Biochemist: The surface this nanobody covers is a patch of strands, loops and helix on a Bacillota oxidoreductase with an NAD-binding Rossmann fold.

The target sequence, possibly a single domain, is: MERKIRWGLLGSGSIVDRWICGAKQLNDVEIVAVSSRTIESAQKMAQKHDIPLALEYEALLKRTDIDVVYIPVPHPAHKKMAIMAMEHGKSVLVEKPACVNEGELIEVLECAQNNNVFFMYKIFSDDEQDKVIIK

The starting nanobody, numbered sequentially rather than by an antibody scheme, is: QVQLQESGGGLVQPGGSLRLSCAASGRTSGTLAESWFRQAPGKEREFVAVAVRVGGGTFYADSVQGRFTVSRDDAKNTVYLQMNSLKPEDTAVYYCAILRLDDNGKFQDYWGQGTQVTVSA

Co-folded model of the target and the binder:
């Protein structure tokens, strides 16, 4: 049985708009829900892109029809968001630097391993490094 | 079941170029990312490059940044690794891998059998 990858979005803004446009060009991707700091921002994003659900963060993570979440925000709380998502069995893609030090990255990767999910992130630095860590 | 077949490896002189191909067949829907890894004799397998399907990002190990380019041909279900300015330290078996959603809703890694790249004078 072939399945679509079912995404939840944990944020709003122009980087999320661009991400959604790319995702809609793929045949095997479905965007199930969006969440943001406010329900109003989530509702606006959902209406703009015809996303079925606008939910608060935890309500989105409790859904059983979401496989992976996208976290676009370079926010101090993104490590906590990633760990919470993985503890609900969701795989995670983080667009901006997820962790500020090696210890935080190790914690996130152990969480991914313990929950049999993947964690993927991109790090920008002054020497133009990009990194993707899978699992 | 998905099957991956790498090709394009070989012997090349330092400074030369090779293009690796990885053709995917079988059940390919639900693929999140296609990647290249390599393993030199006596070393651990290391990340080389990845193309993320959603969002279109490509990412590279520091050691190959600016020399290698990953790309894909959706019509052929094939991912490529263009390797330029090859160095002896690039000598390794190169593996194609995909991260794909299985029938149980879990992401799994699927690997090809590898293709040898040798860079020597």
């Amino acid at each position: 049985m072939e399945r679509k990858i079912r995404w939840g979005l944990l944020g709003s803004g122009s980087i999320v708009d661009r991400w959604i446009c790319g995702a809609k060009q793929l045949n095997d991707v479905e965007i199930v829900a969006v969440s943001s700091r406010t329900i109003e921002s989530a509702q606006k994003m959902a209406q703009k892109h015809d996303i079925p659900l606008a939910l608060e963060y935890e309500a989105l993570l409790k859904r059983t029809d979401i496989d992976v979440v996208y976290i676009p925000v370079p926010h101090p709380a993104h490590k906590k968001m990633a760990i919470m998502a993985m503890e609900h069995g969701k795989s995670v893609l983080v667009e901006k630097p997820a962790c500020v030090n090696e210890g935080e990255l190790i914690e996130v990767l152990e969480c991914a391993q313990n929950n049999n999910v993947f964690f993927m992130y991109k790090i920008f630095s002054d020497d133009e490094q990009d990194k993707v860590i899978i699992k | 079941q998905v099957q991956l077949q790498e090709s394009g490896g070989g012997l090349v002189q330092p400074g030369g170029s090779l293009r690796l191909s990885c053709a995917a067949s079988g059940r390919t829907s639900g693929t999140l990312a296609e990647s290249w890894f390599r393993q030199a004799p006596g070393k651990e397998r290391e990340f080389v490059a990845v193309a993320v399907r959603v969002g279109g990002g490509t990412f590279y190990a520091d050691s190959v940044q600016g020399r290698f380019t990953v790309s894909r041909d959706d019509a052929k279900n094939t991912v490529y690794l263009q390797m330029n300015s090859l160095k002896p330290e690039d000598t390794a078996v190169y593996y194609c891998a995909i991260l794909r959603l299985d029938d149980n809703g879990k992401f799994q890694d699927y690997w090809g059998q590898g293709t040898q790249v040798t860079v020597s004078a």

Structural biologist: All the structures and binding outcomes here are predictions from computed interfaces, not measurements.

Biochemist: The first step is R27I/S29T/L32T/F59L. In CDR1, R27 grazes the target's E2, S29 hydrogen-bonds to it, and L32 rests on W7 and F118. In CDR2, F59 covers K122, D130 and V132. Would I regret ordering this?

Structural biologist: Probably; predicted binding gets far worse, and no reliable pose emerges. Shrinking two hydrophobic side chains may contribute, but I can't separate the mutations.

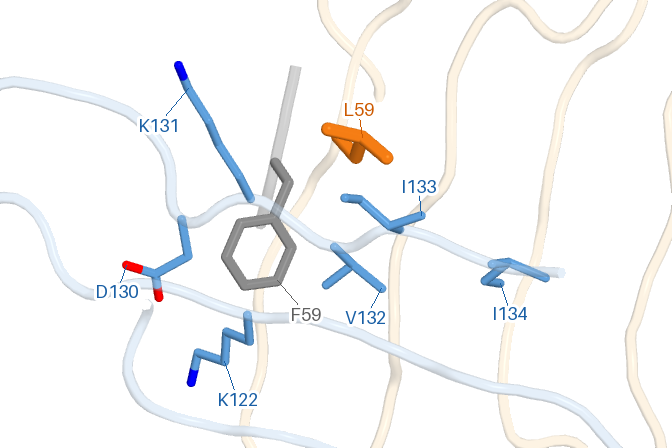
F59L near the target's K122, D130 and V132, with the old side chain gray, the new one orange and target residues blue. Here and below, any dashes link polar atoms that lie close in one sampled model; the text follows the consensus of the predictions, so the two can differ.

Biochemist: Next is G30D/V54P/L101Y/N104S. The backbone of G30 hydrogen-bonds to target D28, and V54 in CDR2 sits among W7, W19, A23 and L26. In CDR3, L101 touches R3, I5 and D67, while N104 has no steady partner. How does it compare with the starting design?

Structural biologist: It falls far short in predicted affinity, with no trustworthy pose. An acid beside D28 and a proline constraining CDR2 are both suspects.

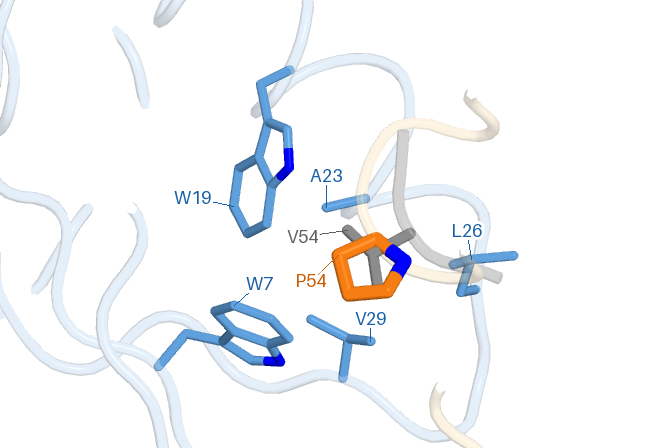
V54P among the target's W7, W19, A23 and L26.

Biochemist: Any binding penalty from G30N/D102E/N104D/K106R? G30 has that bond to D28. In CDR3, D102 brushes target R3, and the other two make no lasting contact.

Structural biologist: Yes, a predicted penalty. The pose is uncertain, so contacts can't tell us which mutation is responsible.

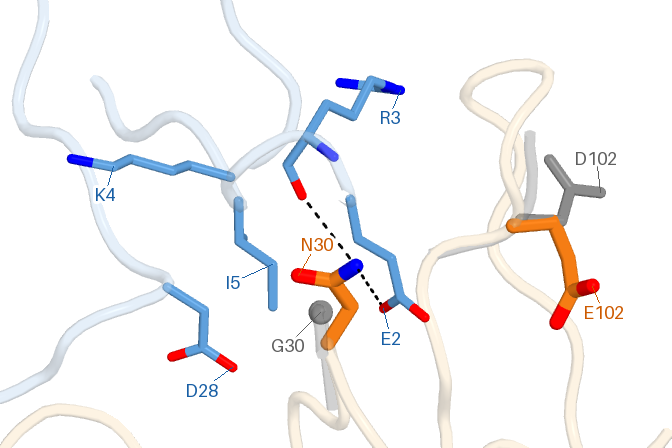
G30N/D102E near the target's R3, K4 and D28.

Biochemist: L32P/V54E/F59Y/L99Q changes three hydrophobic contacts we've met, plus CDR3's L99, which lies against target F118 and I134. Which way does binding move?

Structural biologist: Sharply downward in the prediction, without a dependable pose. Burying glutamate or glutamine on an oily surface is usually costly, though neither is isolated here.

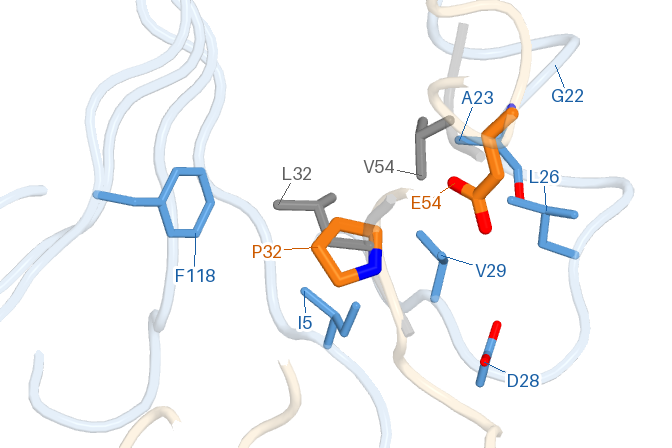
V54E/L32P laid onto the earlier design's pose, near the target's I5, A23, L26 and F118.

Biochemist: Now G30L alone, where glycine offers just its backbone bond to D28. Is that an order I'd regret?

Structural biologist: No, it improves predicted binding and becomes the best design so far. L30 keeps the bond and packs against the target's R3, K4 and I5, probably covering nonpolar surface that glycine leaves bare. Elsewhere, the binder's D109 gains contact with I134, while S29 stops packing on E2 and L101 on R3.

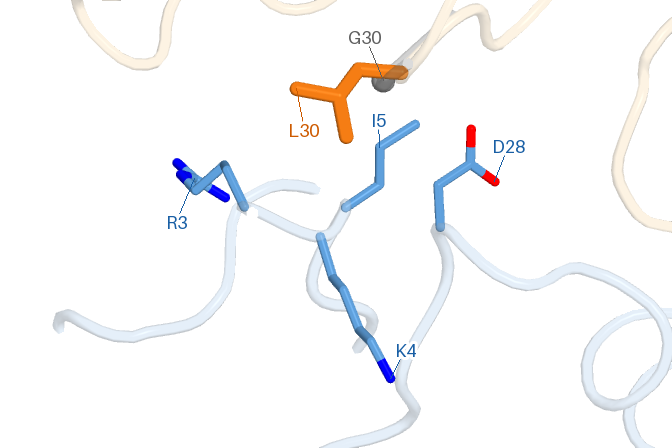
G30L beside the target's R3, K4, I5 and D28.

Biochemist: Keeping L30, we have A33E/V52L/R53Y/G105D. V52 packs against target M120, which A33 only skims. R53 lightly touches L26, and G105 grazes R3 and D67. How does it stand against the best design so far?

Structural biologist: Far below it in computed affinity, with no convincing pose. New acids near M120 and D67 could be unwelcome, as could the added bulk.

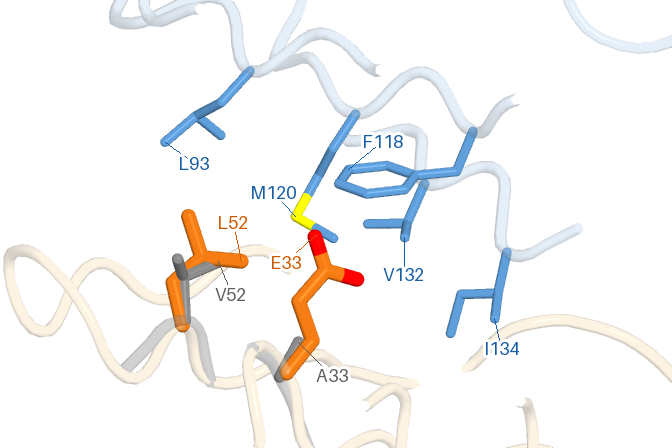
A33E/V52L laid onto the earlier design's pose, near the target's F118, M120 and V132.

Biochemist: Is there a penalty for V54F by itself? That's the valine surrounded by W7, W19, A23 and L26.

Structural biologist: A large one is predicted, and the binder has no reliable placement. Phenylalanine is still hydrophobic, so I infer that the pocket is too small for the ring.

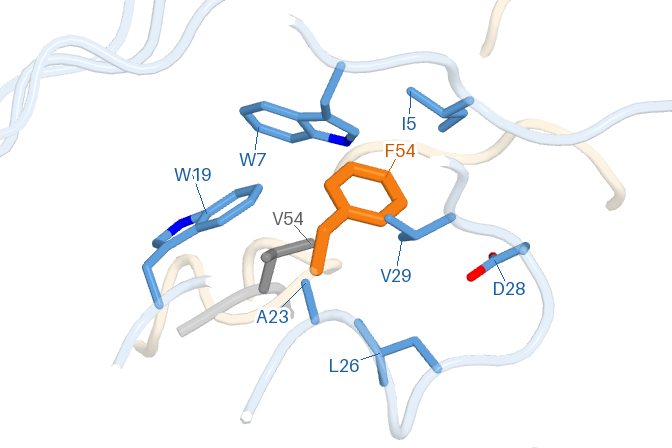
V54F among the target's W7, W19, A23 and L26.

Biochemist: Next door, G55 hardly reaches target W19. Where does G55Y take binding?

Structural biologist: Nowhere; the prediction stays about flat, so it isn't carried forward. Y55 packs against W19, Y70 and E95 and hydrogen-bonds to E95. There seems to be room for a ring, but the contacts don't explain why it brings no gain.

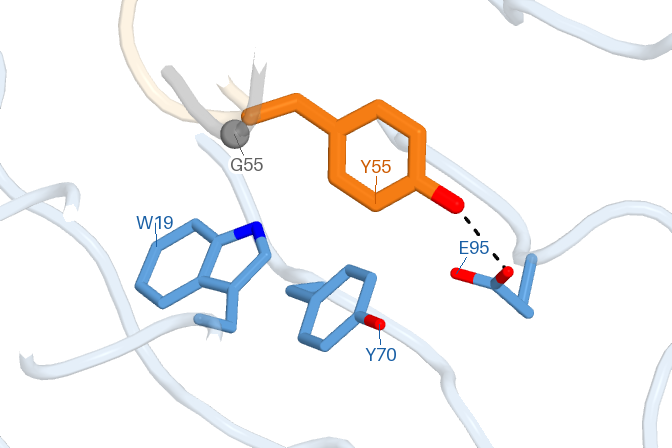
G55Y beside the target's W19, Y70 and E95.

Biochemist: V54T keeps the shape of the valine in the W7 and W19 pocket but swaps a methyl for a hydroxyl. Would I regret that one?

Structural biologist: Probably; modelled binding gets much worse. T54 still touches W7, W19 and L26, trades A23 for V29, and adds a backbone hydrogen bond with W19. The binder's L32 also loses F118, and D109 loses I134. Burying a hydroxyl likely costs more than the bond repays, so this pocket appears to select for both size and nonpolarity.

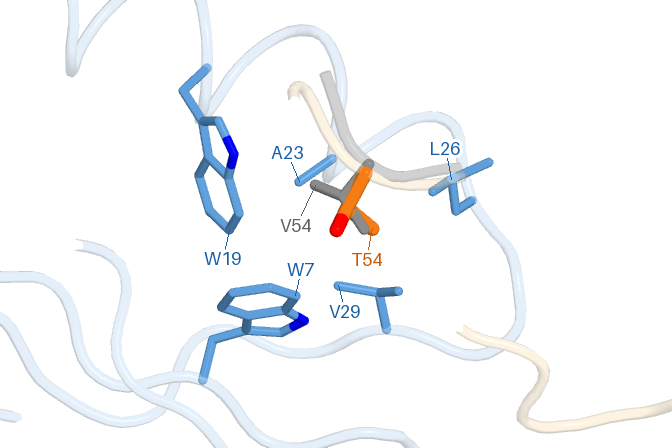
V54T among the target's W7, W19, A23, L26 and V29.

Biochemist: L30D replaces the leucine that lies along R3, K4 and I5 and bonds to D28 through its backbone. How does it compare?

Structural biologist: It falls far short of the best design so far in the prediction, with no credible pose. Despite the basic R3 and K4 nearby, aspartate probably sacrifices packing and repels D28. That also fits the earlier step containing G30D.

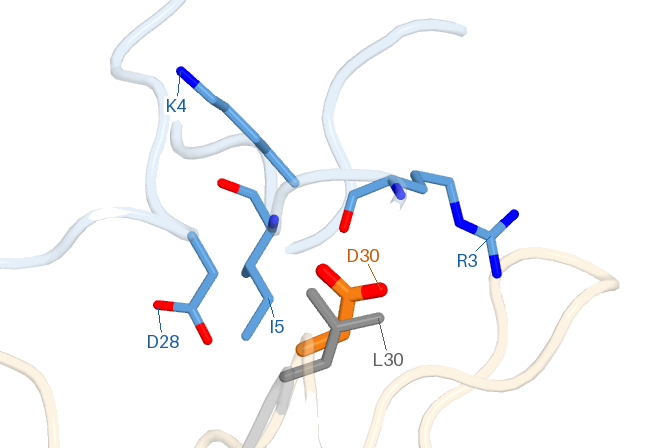
L30D beside the target's R3, K4, I5 and D28.

Biochemist: Any cost to L99I, at the leucine touching F118 and I134?

Structural biologist: Yes, binding is predicted to weaken. I99 keeps F118 but loses I134, perhaps because branching nearer the backbone changes its reach. The binder's L30 also loses R3, and D109 loses I134. New contacts evidently don't compensate: R27 forms a salt bridge and S29 a hydrogen bond with target E2, and V50 reaches I134.

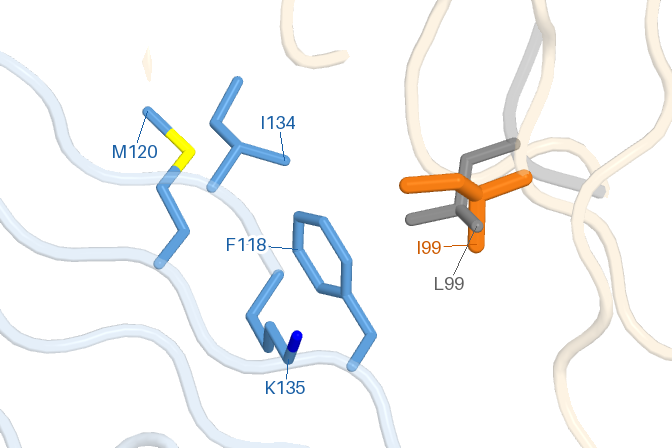
L99I near the target's F118, M120 and I134.

Biochemist: Which direction does binding go with L32Q, where leucine rests on W7 and F118?

Structural biologist: Steeply downward, by the prediction, and the pose is unresolved. A polar amide is likely a poor substitute for hydrocarbon against those rings.

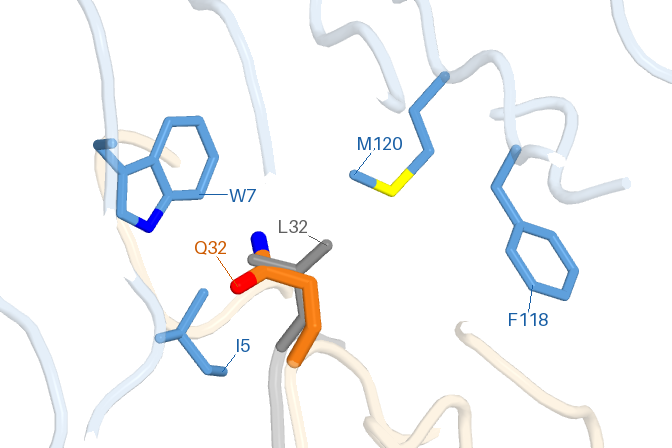
L32Q near the target's I5, W7 and F118.

Biochemist: L101 currently touches the target's I5 and D67. Would I be sorry to order L101F?

Structural biologist: Probably; predicted binding is far worse. F101 keeps both and adds S91, while the binder's D103 gains a backbone hydrogen bond with R3. However, CDR3's F107 shifts from I5 and V68 to V117, and L30 loses its bond to D28. The ring seems to displace its neighbors.

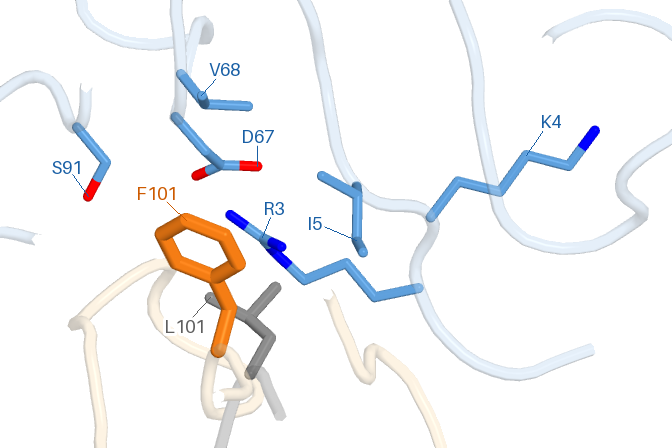
L101F near the target's I5, D67 and S91.

Biochemist: How does L32F compare, with an aromatic replacing the leucine on W7 and F118?

Structural biologist: It closely matches the best design so far in predicted affinity, so leucine stays. F32 holds both rings and adds M120. The binder's Q65 gains Q129 and L101 regains R3, but D109 loses I134. Position 32 seems more tolerant of bulk than of polarity.

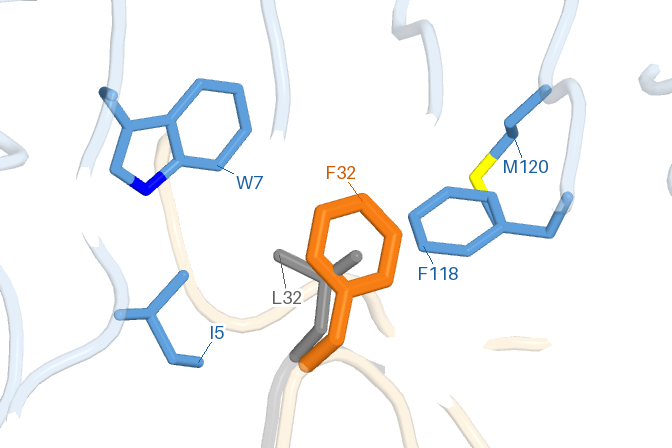
L32F against the target's W7, F118 and M120.

Biochemist: Then L32I/G55Y/G105N/D109T. L32 sits on W7 and F118, G55 skims W19, G105 grazes R3 and D67, and D109 in CDR3 packs against I134. Any penalty?

Structural biologist: None; it's a predicted bonus, and these mutations are kept. I32 adds I5 to W7 and F118, Y55 packs against W19 and E95, and N105 hydrogen-bonds to R3. T109 only brushes I134, while L101 and F107 both lose I5. Better hydrophobic coverage and the new bond may help, but no single mutation earns the credit, and G55Y alone is neutral.

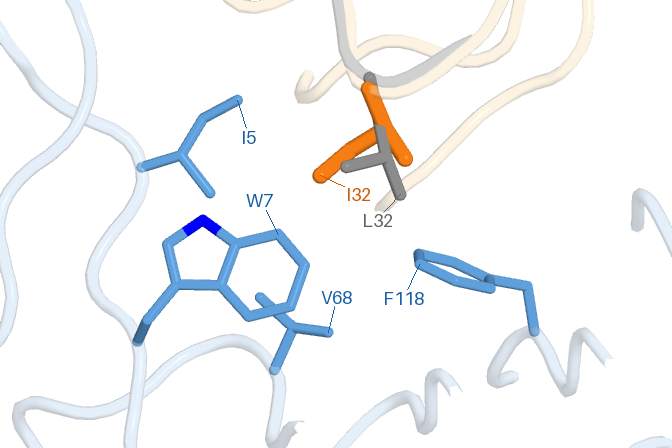
L32I against the target's I5, W7 and F118.

Biochemist: Which design is best overall?

Structural biologist: That last one, carrying G30L/L32I/G55Y/G105N/D109T. It is predicted to bind far better than the start, with moderate confidence in the interface.

Its sequence is: QVQLQESGGGLVQPGGSLRLSCAASGRTSLTIAESWFRQAPGKEREFVAVAVRVYGGTFYADSVQGRFTVSRDDAKNTVYLQMNSLKPEDTAVYYCAILRLDDNNKFQTYWGQGTQVTVSA

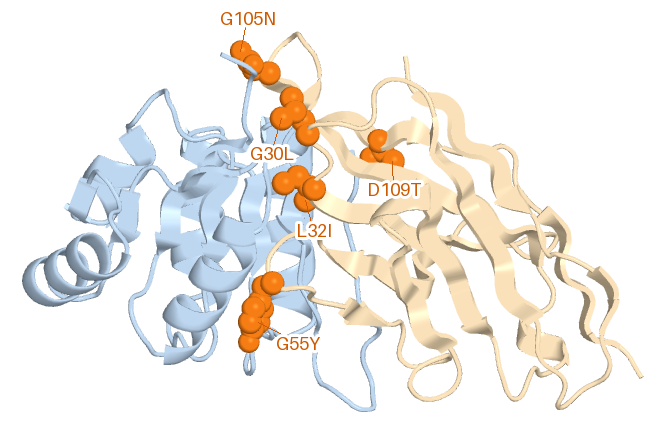
The final complex, with the target pale blue, the binder pale orange and side chains that differ from the start as orange spheres.

Biochemist: So what does this target want from a binder?

Structural biologist: The predictions favor well-fitted hydrophobic side chains. That means leucine at binder position 30, along R3, K4 and I5 with its backbone bonded to D28; a nonpolar residue at 32, against W7 and F118; and valine at 54, among W7, W19, A23 and L26. In CDR3, leucine beats isoleucine at 99 and phenylalanine at 101.

The binder's F107 against F118, F59 on K122, and F47 and V50 on V132 extend the interface, though none is tested alone. Tyrosine fits at 55, and asparagine at 105 can hydrogen-bond to R3, without a separately shown benefit for either.

The predictions argue against aspartate at 30, polar side chains at 32 or 54, and aromatic rings at 54 or 101. Extra contacts or hydrogen bonds seem to count for little when they disturb the hydrophobic fit.